Let's begin on the surface that the binder covers: an extended, valine-rich strand near the N-terminus of Lsr2, a protein from Actinomycetes. It offers backbone groups for strand pairing and hydrophobic side chains for packing, with charged residues close by.

Here is the target: MVQRVHVVLEDDLDRSPADETVSFALDGVNYEIDLSAANAAKLRDDLANWVANGRRTGGRKSLAPASAARGGGTGRSKADLAKIRTWARDNGHPVSDRGRISASVQEAYDQANA

And here is our starting nanobody: EVQLQASGGGLVQAGGSLRLSCAASGRTLIDYLVAWFRQAPGKEREFVTAILMNRHASSYTDSVKGRFTISRDNAKNTVYLEMNSLKPEDTAVYYCATKRAVGLDLPVDESEYDYWGQGTQVTVSS

Residues are numbered sequentially along each chain, without an antibody numbering scheme. No measurements stand behind these structures or outcomes; they are all predictions.

At the start, the binder's CDR2 and the framework after it run alongside that strand. Binder H56, S58, Y60 and D62 pair, backbone to backbone, with target E10, V8, H6 and R4, respectively. Each variant is made from the best design so far, which I'll call the parent, and is compared with it.

## Variant 1: T28S

Binder T28 sits in CDR1 and makes no lasting contact with the target. If T28S is introduced, the predicted verdict for binding is essentially no change. Serine finds no steady partner either, so the missing methyl group probably matters little. We keep the parent.

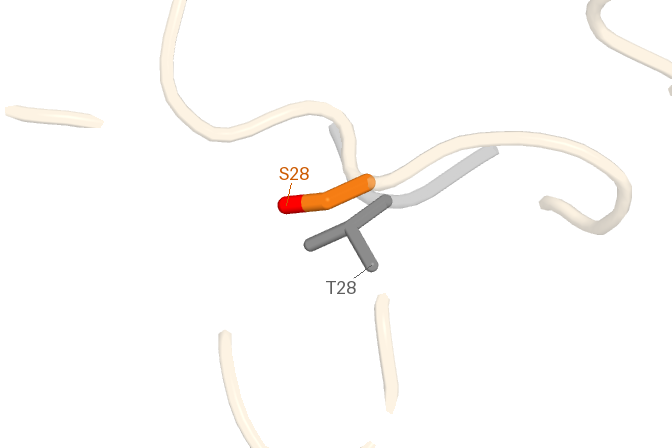
T28S, with the old side chain in gray and the new in orange; target residues, blue in the close-ups, are too distant to appear here. In every panel, a dashed line is a polar contact in that particular model; the text goes by what most predictions agree on, which may be fewer bonds.

## Variant 2: S58I+S59T

In CDR2, binder S58 pairs with the backbone of target V8, while S59 rests against target V7. Our model suggests that S58I+S59T hinders recognition of the target. No reliable bound arrangement emerges. These branched side chains may fit awkwardly here, but we can't blame either alone.

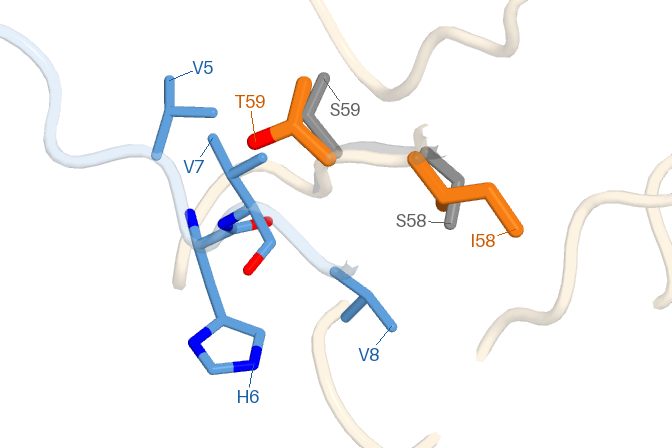
S58I+S59T, laid onto the parent's pose, beside target V5, H6, V7 and V8.

## Variant 3: R55D+S58K

Binder R55, also in CDR2, forms a salt bridge with target D34 and a hydrogen bond to target T21, while S58 pairs with target V8. If I had to sum up the prediction for R55D+S58K in a word, it'd be worse. The binder can't be placed with confidence. Aspartate would plausibly repel target D34, though the lysine may contribute too.

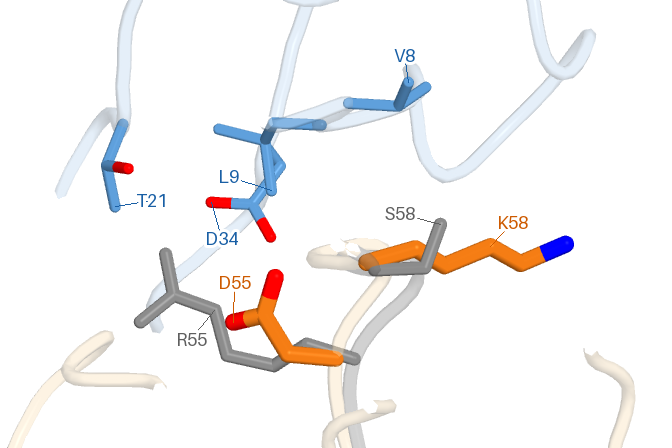
R55D+S58K, laid onto the parent's pose, with target V8, L9, T21 and D34.

## Variant 4: R55Y

Now binder R55, the partner of target T21 and D34, changes alone. Predicted binding after R55Y is weaker. There is no trustworthy complex to inspect, but tyrosine can't form a salt bridge, so I infer that the positive charge matters.

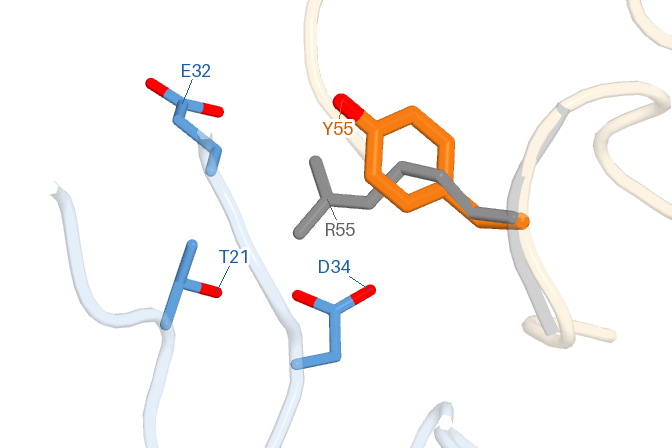
R55Y, laid onto the parent's pose, near target T21, E32 and D34.

## Variant 5: H56W+L104R

Besides its backbone pairing, binder H56 in CDR2 lies against target E10 and R15 and hydrogen-bonds to target D12 and R15. In CDR3, L104 touches target L9. Relative to the parent, H56W+L104R makes the nanobody a better predicted binder, and this becomes our new parent.

W56 keeps the pairing and packing but gives up histidine's hydrogen bonds to target D12 and R15. Binder R104 takes over the bond to target T21 from R55, and binder Y60 now meets target V8. Tryptophan's broad ring may cover the long side chains of target E10 and R15 more fully, but the substitutions arrive together, so neither gets sole credit.

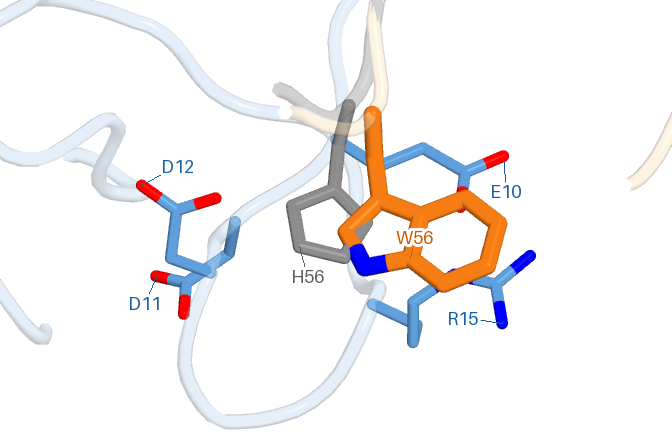
H56W, with the old binder laid onto the new pose, among target E10, D11, D12 and R15.

## Variant 6: R55D+S58A

In this parent, binder R55 still bridges to target D34, and S58 still pairs with target V8. We try R55D+S58A, and binding drops sharply, per the model. No dependable pose is found. Charge repulsion near target D34 is again a reasonable guess, with alanine's share unresolved.

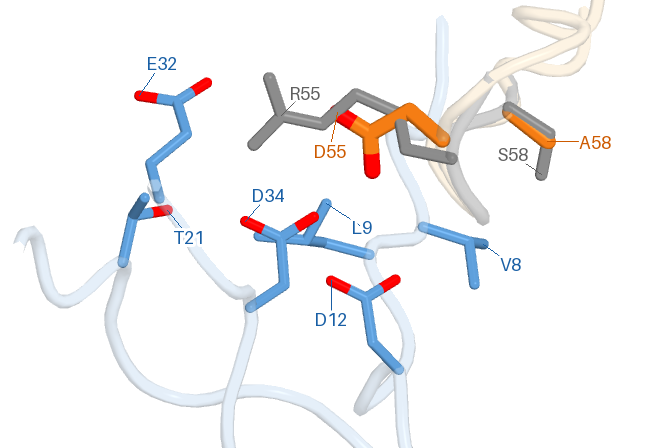
R55D+S58A, laid onto the parent's pose, with target V8, L9, D12, T21, E32 and D34.

## Variant 7: W56F

Binder W56 pairs with target E10 and leans on target E10 and R15. If W56F is introduced, the computed verdict for binding is impairment. Phenylalanine retains those contacts and also touches target D12, while binder R104 reaches target L9. The contacts don't explain the decline; perhaps the larger ring simply fits this patch better.

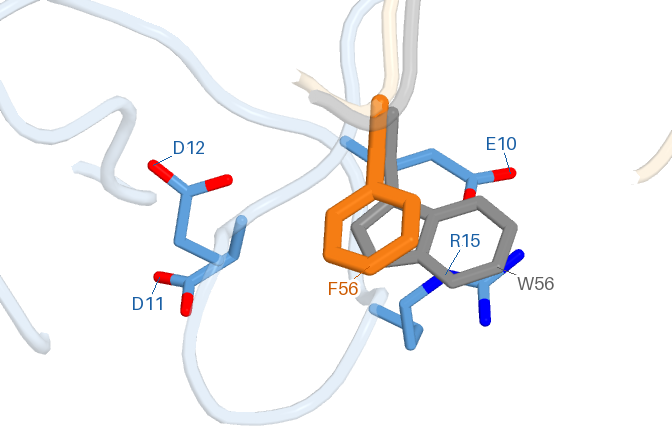
W56F beside target E10, D11, D12 and R15.

## Variant 8: S58N

Binder S58 holds target V8 through its backbone alone. Our model suggests that S58N greatly hinders recognition of the target, and it settles on no convincing complex. Asparagine is generally a poor strand former, so it may disturb the pairing without offering useful packing in return.

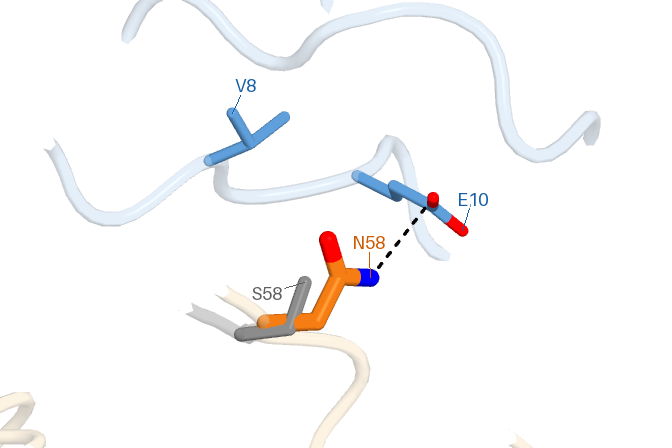
S58N next to target V8 and E10.

## Variant 9: S59H

One position along, binder S59 nestles against target V5 and V7 in this parent. If I had to sum up the prediction for S59H, it'd be much worse. The binder's placement becomes uncertain. My inference is that a polar ring is hard to accommodate against these valines.

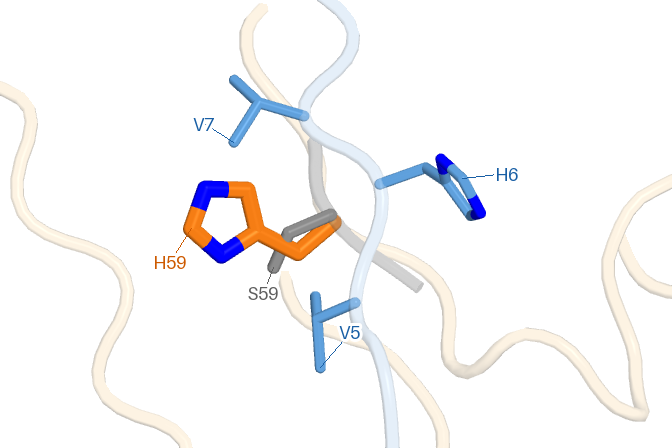
S59H facing target V5, H6 and V7.

## Variant 10: S58Y

We return to binder S58, the backbone partner of target V8. Modelled binding after S58Y is stronger, and we carry the substitution forward.

Tyrosine preserves the pairing, lies across target V8 and E10, and hydrogen-bonds to that glutamate. Elsewhere, binder Y60 gains packing with target H6 and binder T61 with target Q3, while binder R104 trades its bond to target T21 for contact with target L9. Side chains alternate sides along a strand, so target V8 and E10 present a hydrophobic group and a carboxylate on the same face. A ring tipped with a hydroxyl probably suits both.

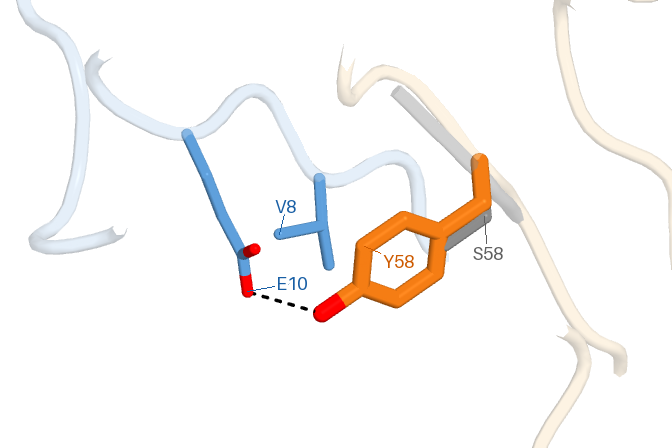
S58Y, with the old binder laid onto the new pose, beside target V8 and E10.

## Variant 11: R55P

Binder R55 retains its salt bridge to target D34 in the new parent. We try R55P, and computed binding falls steeply. No clear binding mode remains. Proline removes the charge and constrains the backbone, and either effect could be responsible.

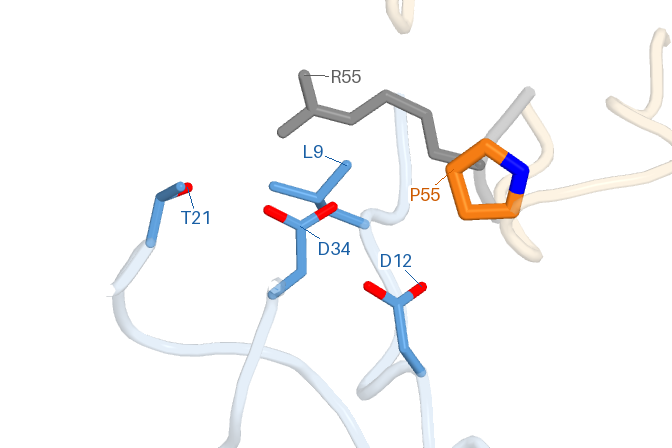
R55P near target L9, D12, T21 and D34.

## Variant 12: S59V+R104K

Here binder S59 touches target V7, and binder R104 touches target L9. Relative to the parent, S59V+R104K is expected to make a roughly equivalent binder, so the parent stays.

V59 spreads over target V5, H6 and V7. K104 keeps the contact with target L9 and bonds to target T21, and binder R55 gains a salt bridge to target E32. However, binder F47 loses its packing with target V5, as does binder Y60 with target H6 and V8. The gains and losses may cancel.

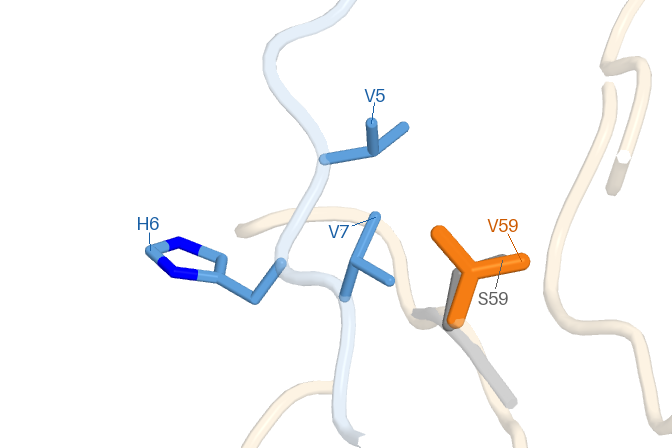
S59V alongside target V5, H6 and V7.

## Variant 13: W56L+Y58R

Binder W56 covers target E10 and R15, while binder Y58 covers target V8 and E10 and bonds to the latter. If W56L+Y58R is introduced, the predicted verdict for binding is severe impairment. The model offers no credible pose. Losing both rings probably strips away much of the packing around target E10, though we can't divide the cost between them.

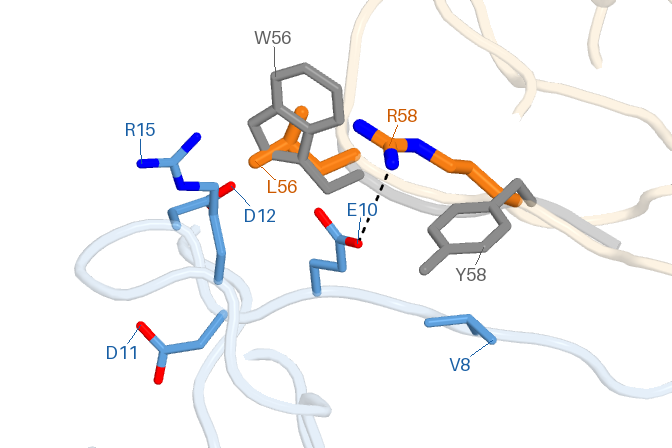
W56L+Y58R with target V8, E10, D11, D12 and R15.

## Variant 14: Y58R

This time binder Y58, with its contacts to target V8 and E10, is replaced on its own. Our model suggests that Y58R strongly hinders recognition of the target. The bound geometry is unresolved. You might expect arginine to welcome a nearby glutamate, but its flexible chain may be a poor replacement for the ring, and target R15 could repel it.

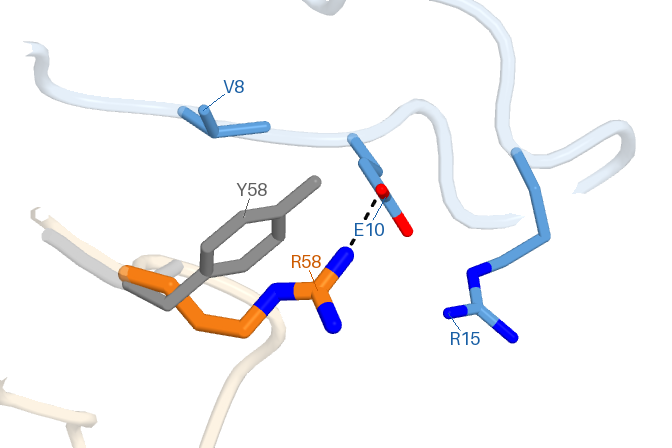
Y58R near target V8, E10 and R15.

## Variant 15: Y58A

Alanine now replaces binder Y58, whose ring spans target V8 and E10. Summed up briefly, the prediction for Y58A is far worse.

The backbone still pairs with target V8, but the side chain's packing and hydrogen bond vanish. Packing also disappears between binder Y60 and target H6, binder R104 and target L9, and binder V108 and target V5. New polar links, from binder F47 to target Q3 and binder R55 to target E32, apparently don't compensate. This suggests that tyrosine contributes much more than its backbone pairing.

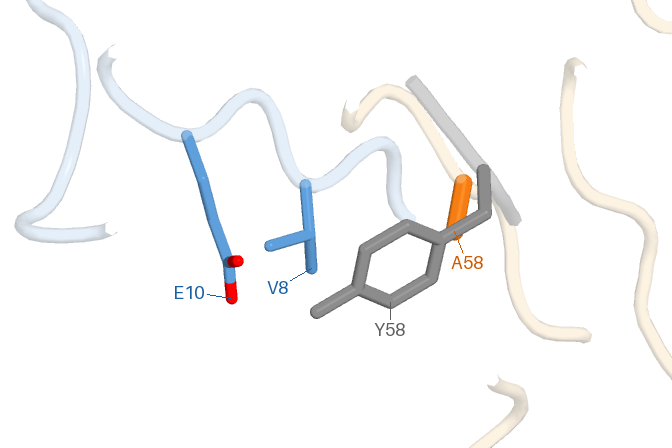
Y58A opposite target V8 and E10.

## Variant 16: A57L

Between the CDR2 aromatics, binder A57 only grazes target V8 and L9. Predicted binding after A57L is stronger, and this variant becomes the parent.

Leucine settles against target L9, although binder R104 lets go of that residue and binder V108 loses target V5. Strand alternation should point position 57 away from its aromatic neighbours and toward the face carrying target L9. A longer hydrophobic side chain likely fills space there that alanine leaves open.

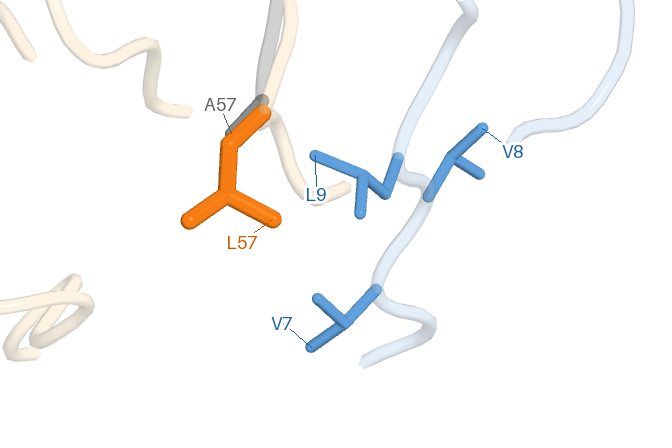
A57L beside target V7, V8 and L9.

## Variant 17: L57G+Y58F

Binder L57 now rests on target L9, and binder Y58 engages target V8 and E10. We try L57G+Y58F, and binding plunges, per the model. No pose is reliable enough to read. Glycine removes packing and loosens the backbone, while phenylalanine lacks the hydroxyl for bonding to target E10. Either or both could matter.

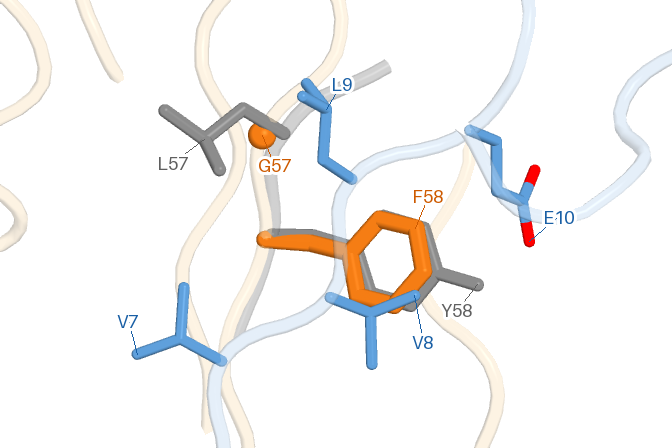
L57G+Y58F, laid onto the parent's pose, with target V7, V8, L9 and E10.

## Variant 18: S59R

Binder S59 sits against target V7. Relative to the parent, S59R makes the nanobody a far poorer predicted binder.

Yet arginine touches target V5 and V7, and new hydrogen bonds join binder Y58 to target R15, binder Y60 to target H6, and binder T61 to the backbone of target R4. These contacts don't account for the result. As with histidine, a bulky polar group may be costly beside the valines.

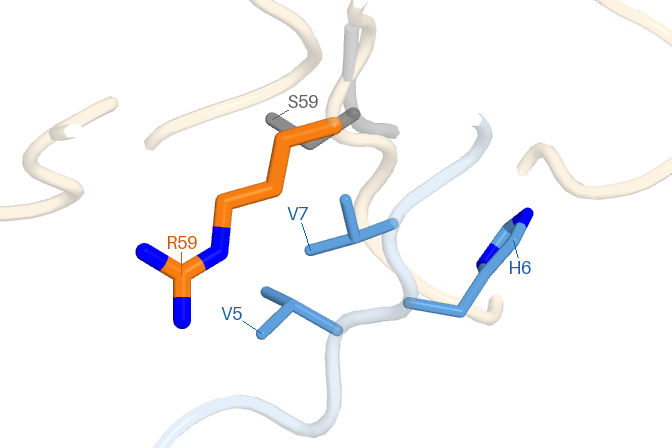
S59R facing target V5, H6 and V7.

## The resulting design

The best design overall is variant 16, which carries H56W+A57L+S58Y+L104R. It is predicted to bind far better than the starting nanobody, and its interface is modelled with confidence.

Its sequence is: EVQLQASGGGLVQAGGSLRLSCAASGRTLIDYLVAWFRQAPGKEREFVTAILMNRWLYSYTDSVKGRFTISRDNAKNTVYLEMNSLKPEDTAVYYCATKRAVGRDLPVDESEYDYWGQGTQVTVSS

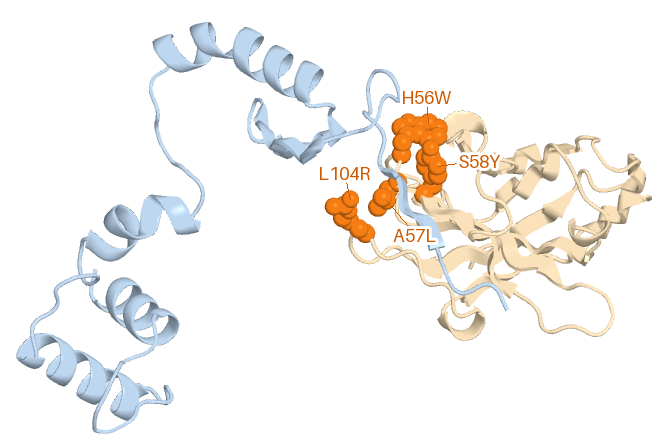
The whole final complex, with the target in pale blue, the binder in pale orange, and the side chains that differ from the start as orange spheres.

So what does this target want? The predictions favor a binder that pairs with its strand, through the backbones of binder positions 56, 58, 60 and 62, and then covers both faces with side chains. On one face, they favor tryptophan at 56 against target E10 and R15, and tyrosine at 58 across target V8 and E10. On the other, they favor leucine at 57 against target L9 and a compact residue at 59 against target V7: serine, or perhaps valine, which is tolerated alongside R104K.

Binder R55 supplies a positive charge for target D34, while framework F47 and K65 add packing with target V5 and H6. The case for arginine at binder position 104 is less clear, since it never changes alone and has no steady contact in the final complex.

The predictions argue against removing the charge at binder position 55, shrinking the ring at 56, putting alanine, asparagine or arginine at 58, or placing bulky polar residues at 59. They also caution that extra contacts need not mean a better design: each side chain has to suit the patch it meets.